A binder at this site has to solve two chemical problems at once: covering aliphatic and aromatic side chains displayed along helices, and accommodating the lysines, arginines and carboxylates that border them. The target is a HEAT repeat sequence from Candidatus Micrarchaeota, possibly one domain of a larger protein, and the binder is an antibody Fv.

Target sequence: MNDVIAVLIKKLSSKSVLERKEAIRGLKQHMGNSHMARLSLDYISEHDPSYTIRNLARQALPTQEKTPIWERTHVFSTEG

Starting design: VH: QVQLTESGPGLVAPSQSLSITCTVSGFYFFLLADHWVRQPPGKGLEWLVVIWFSEDKDYNSALKSRLSISKDNSKSQVFLKMNSLQTDDTAMYYCARGWALEYWGQGTTLTVSS VL: DIELTQSPATLSVTPGDSVSLSCRASQSVDDVLHWYQQKSHESPRLLIKYATKLDSGIPSRFSGSGSGTDFTLSINSVETEDFGMYFCQQGDYHSYTFGGGTKLEIK

Here is the predicted structure of the unmutated complex.
Amino acid sequence: MNDVIAVLIKKLSSKSVLERKEAIRGLKQHMGNSHMARLSLDYISEHDPSYTIRNLARQALPTQEKTPIWERTHVFSTEG
Amino acid sequence: QVQLTESGPGLVAPSQSLSITCTVSGFYFFLLADHWVRQPPGKGLEWLVVIWFSEDKDYNSALKSRLSISKDNSKSQVFLKMNSLQTDDTAMYYCARGWALEYWGQGTTLTVSS
Amino acid sequence: DIELTQSPATLSVTPGDSVSLSCRASQSVDDVLHWYQQKSHESPRLLIKYATKLDSGIPSRFSGSGSGTDFTLSINSVETEDFGMYFCQQGDYHSYTFGGGTKLEIK
């Protein structure tokens, strides 16, 4: 994971709504070349307490998936 | 298979400190938050504390002066410490993971008794 | 602090009945309200997140509604495995609160 993407992902848990918005916009630009950027946006689109942030993350994602990526892959399992 | 397992001392005397460990397995996504929640016998759930991926922390305001949380990512462990225990701290203690507490451990019982 | 008041405290029903459980917040929590089930001697399990969204693997007989201050969990045709405690929970930014719970028991 390159340093720019790691910094953006860490900002997704910032208390600042502005920082979370900026992180989402930055991660969107890396979604084509980073699996972790896509996974992070998927999670935030369903779990950020702010409706505005969930909607912003959802707008950054492809609209074709109903099952969250973290539930459809072994990314969440180290034993499988 | 995600599993969360709490381990703690079981029985402690009043005024002592509690240390409980949550061990997490089957999990690789690291944006998640880790929580501690307790439940006194026959009563409801009380949220205690969260540690975020950033290691920022948020606390139940009534208990903040007695609580600390930390984690060791290399061992996949989350730690709760609670100072100045009293008998009304007797409860089942759970760890939970996720921003909406999607995953729960099976809990560990703490009894505070003289 | 935000208080969550659940009612009724106890609800006695026969399997096959349809029921609704209420959760009321002392101030608006928008849609940031989650529901958990806890069966006897078990850990809580997430049922519904953000007022209306079933968690993965939860039976469709469960549904949630509401926003702001008034929220409802509905169970269409209660099954025997549904008896237990139900808690609502809000987590707005940096503060998390559970309601007092509703016990669903066999009549």

Nothing here is measured in a laboratory: the structures are computed, and each effect is judged from the predicted interface. Numbering runs sequentially along each chain and follows no antibody scheme. Binder residues carry VH or VL, and unprefixed residues belong to the target. Each variant is compared with the baseline, the best design so far.

We begin with VL V32N, which replaces a CDR-L1 valine resting against the target's loop residue P49. The predicted effect is positive, and the mutation enters the baseline. Asparagine still lies against P49, while VH F30 loses contact with M1. An amide may suit these polar surroundings, but the contacts do not explain the gain.

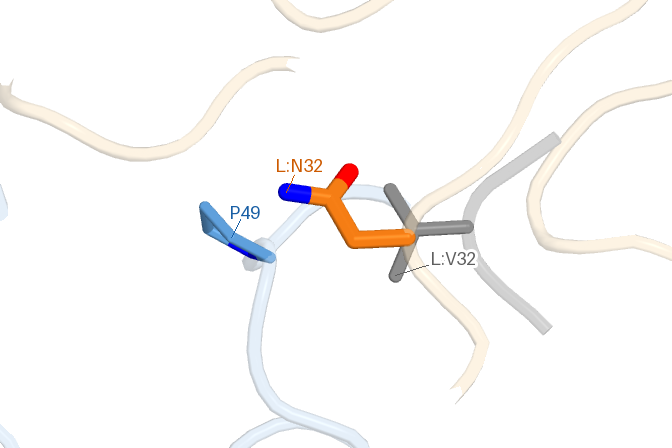
VL V32N beside P49, with the old side chain in gray, the new one in orange and the target in blue. The close-ups each come from a single predicted structure, whose polar contacts are dashed; some don't hold up in repeat predictions, and the text doesn't count them.

VH F30V shrinks a CDR-H1 phenylalanine that touches I9, M36 and L39. The predicted effect is neutral, so the baseline stands. Valine reaches only M36, and VL Y93 gains a hydrogen bond to R20. The ring's wider hydrophobic coverage appears dispensable, or else is compensated.

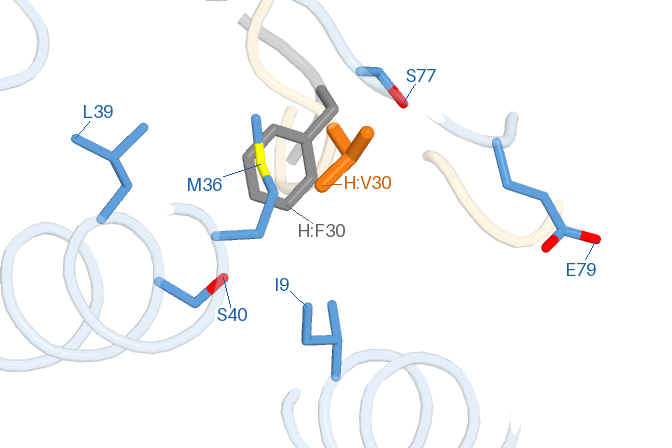
VH F30V with I9, M36 and L39.

VH F30I changes the same phenylalanine and comes with VH S54F in CDR-H2, where serine touches K10 and hydrogen bonds to S13. Together they have a negative predicted effect, and neither is kept. Isoleucine contacts only I9, and VH F54 meets K10 without bonding to S13. VH F53 loses I9 and S13, although VH F27 and VH F29 gain contacts. Trading a small hydrogen bonding group for a bulky ring may unsettle CDR-H2, but the mutations are not separated.

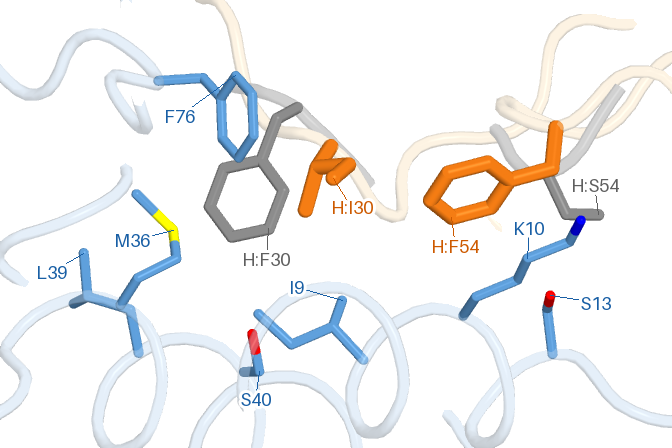
VH F30I and VH S54F with I9, K10, S13, M36 and L39.

Next come VH F29Y and VH G98W. The CDR-H1 phenylalanine lies against L39 and Y43, while the CDR-H3 glycine only grazes Y43. Here the predicted effect is strongly negative, and the pair is dropped. The Fv cannot be placed reliably on the target, leaving no new contacts to read. Tryptophan may not fit where glycine sat, though burying the tyrosine hydroxyl could also be costly.

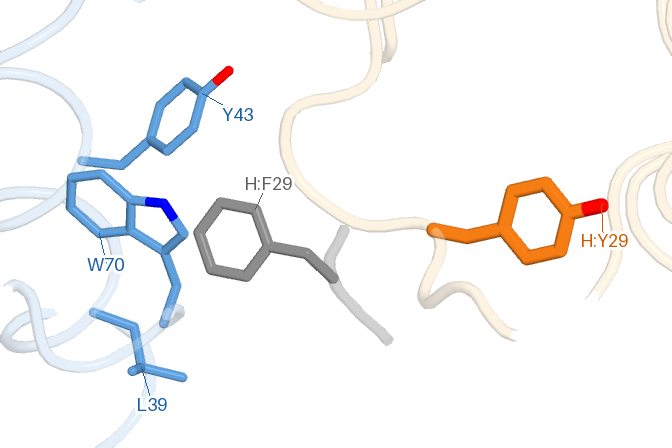
VH F29Y, laid onto the earlier design's pose, with L39, Y43 and W70.

VH W99D and VL Y50N exchange aromatic side chains for small polar ones. The CDR-H3 tryptophan covers Y43, I44, H47, D48 and P49; the CDR-L2 tyrosine touches H47, D48 and R54 and hydrogen bonds to the H47 backbone. The baseline stays, because the predicted effect is large and negative. No dependable binding geometry emerges. Losing both rings probably strips the packing around H47, and aspartate may also repel D48.

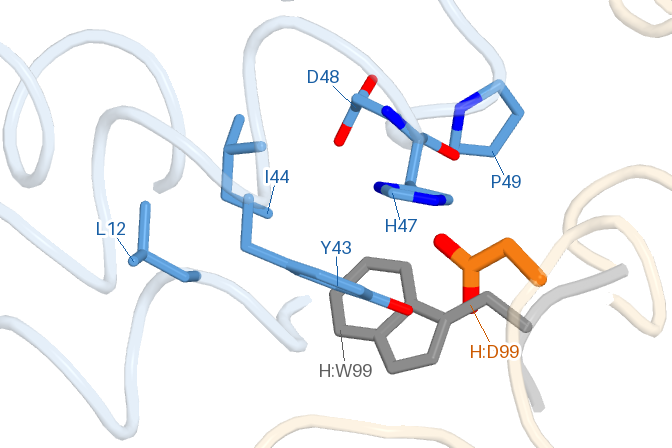
VH W99D with Y43, I44, H47, D48 and P49.

Now consider VH L31R with VL D31S. The CDR-H1 leucine contacts S40 and Y43, and the CDR-L1 aspartate forms a salt bridge with R54. The predicted effect is again strongly negative, and the variant is discarded. Its placement is too uncertain to interpret. Putting a charge against a largely nonpolar helix face and removing a salt bridge are both plausible causes.

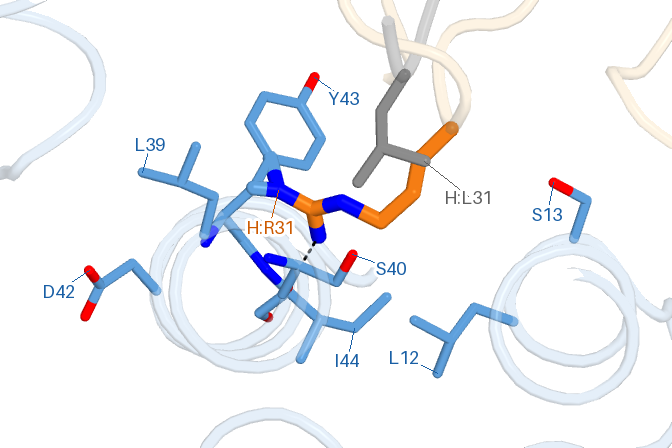
VH L31R with L12, S40, Y43 and I44.

VH F30I returns, this time with VH L31I, altering the residues that cover I9, M36 and L39, and S40 and Y43, respectively. There is essentially no predicted effect, and the baseline is retained. VH I30 touches M1 and M36, while VH I31 keeps S40 and Y43 and adds I9. Similar hydrophobic groups seem interchangeable here. That makes VH S54F the likelier culprit in the earlier pairing, without proving it.

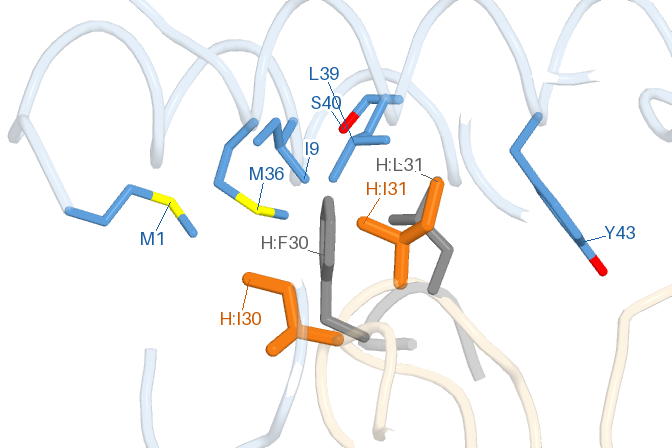
VH F30I and VH L31I with M1, I9, M36, S40 and Y43.

In CDR-H3, VH W99F trims the ring that spans Y43, I44, H47, D48 and P49, and VH A100L enlarges an alanine with no consistent target contact. This combination has a positive predicted effect and becomes the baseline. Phenylalanine keeps all those partners except P49, and its backbone hydrogen bonds to Y43. Leucine reaches H47. Elsewhere, VH E102 settles against Y43 and VH W52 against S13. The pair may fit the helix more closely, though the credit cannot be divided.

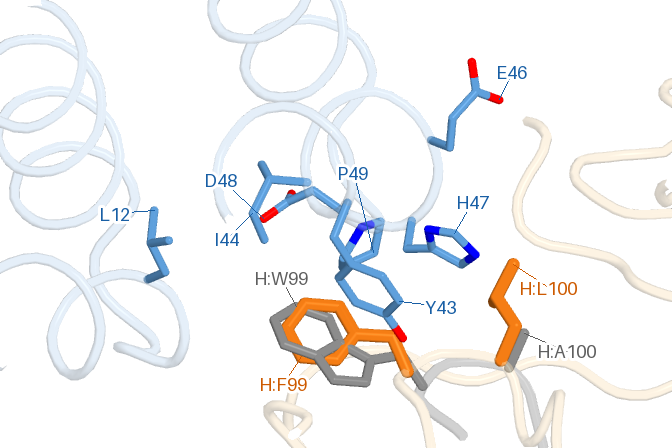
VH W99F and VH A100L with Y43, I44, H47, D48 and P49.

VH F99P replaces that phenylalanine, with its packing and its bond to Y43, while VL D31E lengthens the acid paired with R54. The predicted effect is sharply negative, so both are left behind. The complex has no trustworthy arrangement. Proline removes the aromatic ring and the backbone NH and constrains the loop, making it the natural suspect, but a misplaced carboxylate could contribute.

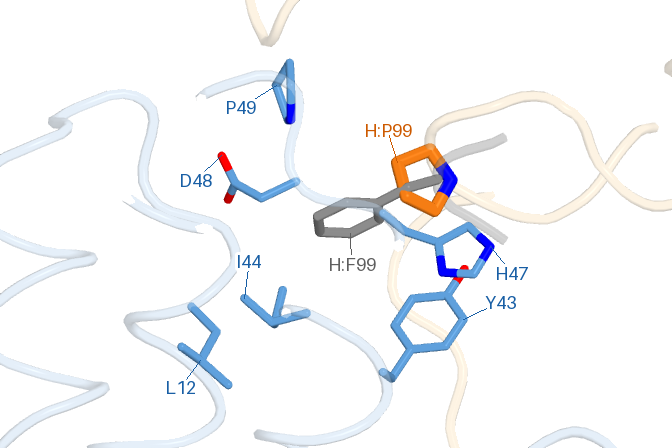
VH F99P with Y43, I44, H47 and D48.

VH Y28R alters a CDR-H1 tyrosine that brushes F76, S77 and T78, and VH W52T alters the CDR-H2 tryptophan lying on S13. With a negative predicted effect, this variant is set aside. Arginine finds no lasting partner, and threonine scarcely reaches S13. The smaller surface offered to S13, the new charge, or both may be responsible.

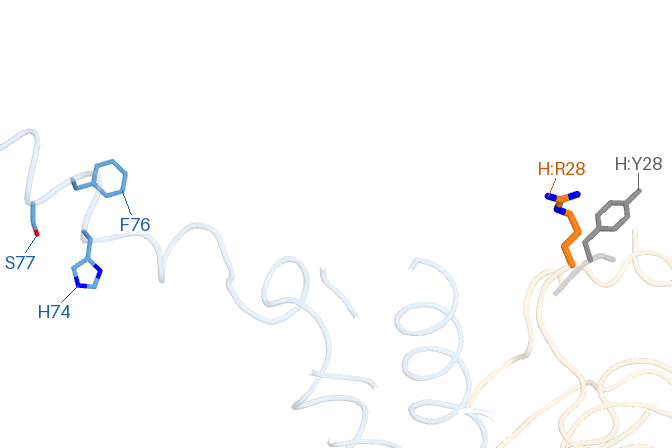
VH Y28R with H74, F76 and S77.

VH Y28M changes the same lightly engaged tyrosine, alongside VH S54H, where serine bonds to S13 through both backbone and side chain. The predicted effect is negative here too, and the baseline holds. Methionine only skims F76. Histidine lies against K10 and bonds to its backbone, but the S13 bonds disappear, as does the contact between VH W52 and S13. As with phenylalanine, a ring at VH position 54 may disturb the fit around S13.

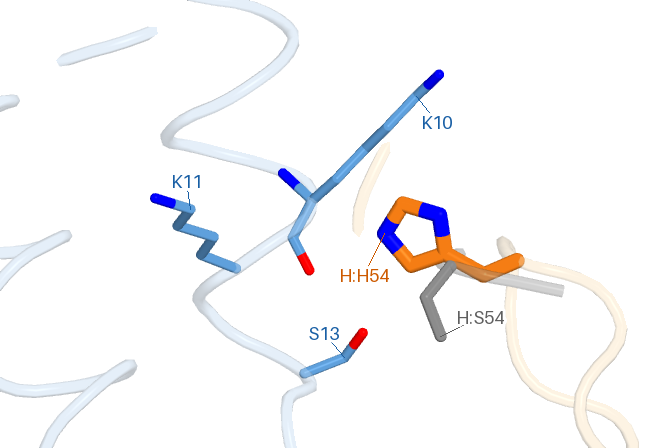
VH S54H with K10, K11 and S13.

VL K49R keeps the charge of a framework lysine that makes only glancing contact with E46 and H47. Its predicted effect is neutral, and lysine stays. Arginine nevertheless forms a salt bridge with E46 and a hydrogen bond to its backbone. Added polar contacts need not improve a design, perhaps because the groups must give up water to make them.

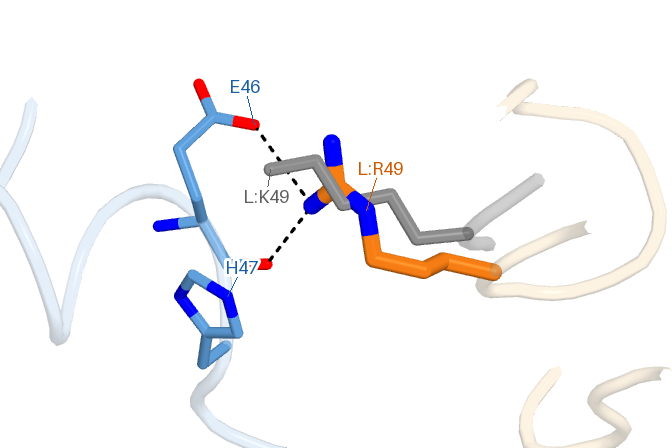
VL K49R with E46 and H47.

VH Y28M, at the tyrosine beside F76, S77 and T78, is now paired with VH L31Y, at a leucine that touches Y43 in this baseline. The predicted effect is close to nil, and neither is adopted. Neither new side chain holds a steady contact, but VH F30 picks up S40 and Y43, suggesting that the loop can redistribute its packing. Tolerance of methionine here also points toward VH S54H as the earlier liability.

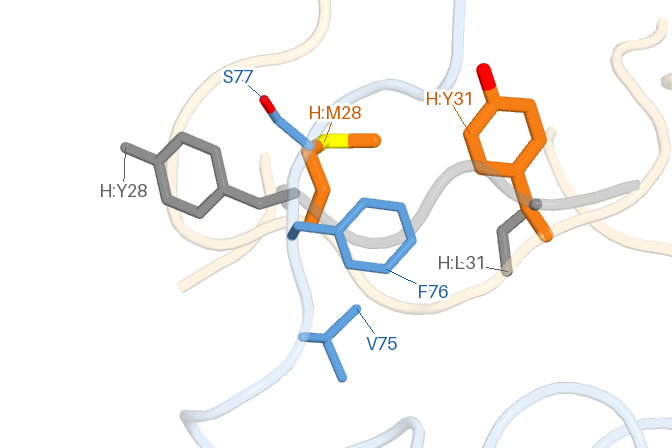
VH Y28M and VH L31Y, with the old binder laid onto the new pose and V75, F76 and S77 drawn.

VH Y103N changes a CDR-H3 residue with no regular target partner. It accompanies VL Y93F in CDR-L3, where tyrosine touches S13, K15, R20, D48 and P49 and hydrogen bonds to R20 and D48. A neutral predicted effect leaves the baseline in place. Phenylalanine keeps K15, R20 and P49 but loses the hydrogen bonds, so the hydroxyl appears to add little overall.

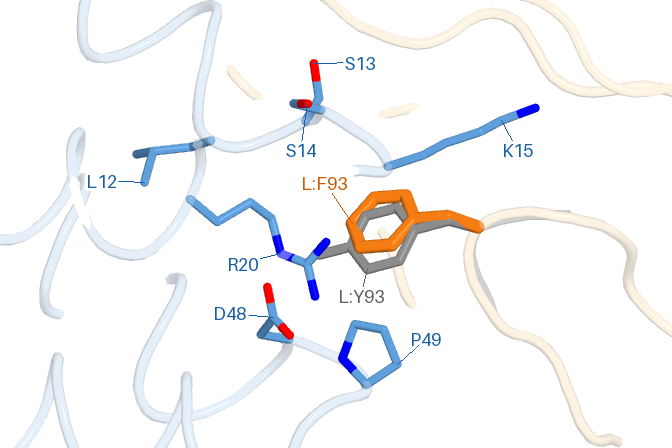
VL Y93F with S13, K15, R20, D48 and P49.

VH F29L replaces a ring that now contacts M36, L39, S40 and F76, at a residue whose backbone bonds to that of F76. With it, VH S54N replaces the serine bonded to S13. The predicted effect is positive, and both are carried forward. Leucine lies on L39, S40 and Y43, while asparagine touches K10 and S13 and bonds to the S13 backbone. VH Y28 gains T78 and VL Y50 gains P49, although VH W52 loses S13 and VL Y93 loses its bond to R20. Leucine may sit better on the helix, and asparagine preserves an S13 bond that the rings at its position lose, but either could account for the gain.

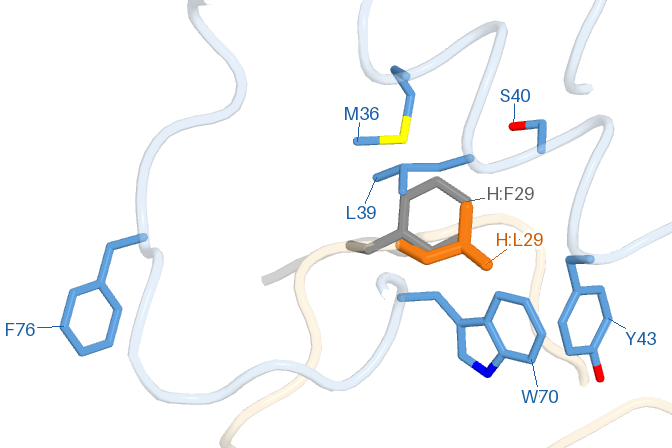
VH F29L with M36, L39, S40, Y43 and F76.

This variant is the best overall. It carries VH F29L, VH S54N, VH W99F, VH A100L and VL V32N, and its confidently modelled interface is predicted to be far better than the starting one.

Final design: VH: QVQLTESGPGLVAPSQSLSITCTVSGFYLFLLADHWVRQPPGKGLEWLVVIWFNEDKDYNSALKSRLSISKDNSKSQVFLKMNSLQTDDTAMYYCARGFLLEYWGQGTTLTVSS VL: DIELTQSPATLSVTPGDSVSLSCRASQSVDDNLHWYQQKSHESPRLLIKYATKLDSGIPSRFSGSGSGTDFTLSINSVETEDFGMYFCQQGDYHSYTFGGGTKLEIK

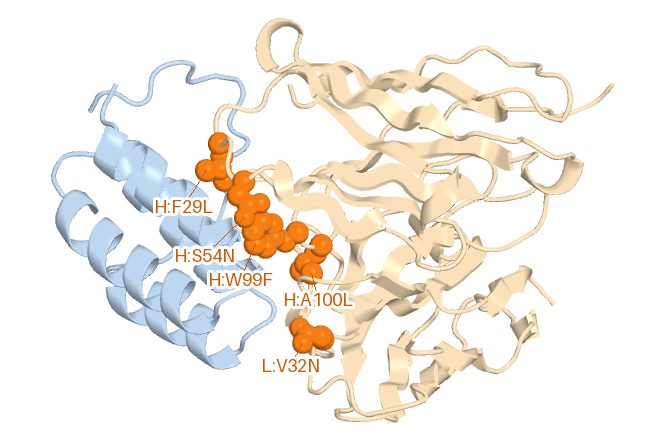
The whole final complex, with the target in pale blue, the binder in pale orange and side chains that differ from the start as orange spheres.

The predictions favor hydrophobic coverage of the helix bearing Y43, I44 and H47: an aromatic ring at VH 99, leucine beside it at VH 100, and nonpolar side chains from VH 29 to VH 32, with some freedom of shape at VH 30 and VH 31. Around this core, they favor a compact polar residue at VH 54 that can bond to S13, and asparagine at VL 32 beside P49. The best model also retains VL Y50 against H47 and the salt bridge from VL D31 to R54, although neither position is tested alone.

The predictions disfavor variants with aspartate or proline at VH 99, bulk at VH 98, arginine at VH 31, a ring at VH 54, or a small replacement for VH W52 or VL Y50. Each of these warnings comes from paired mutations. Polar bonds at VL 49 and VL 93 come and go with little predicted consequence, so preserving the fit around Y43, H47 and S13 appears to matter more than adding such bonds.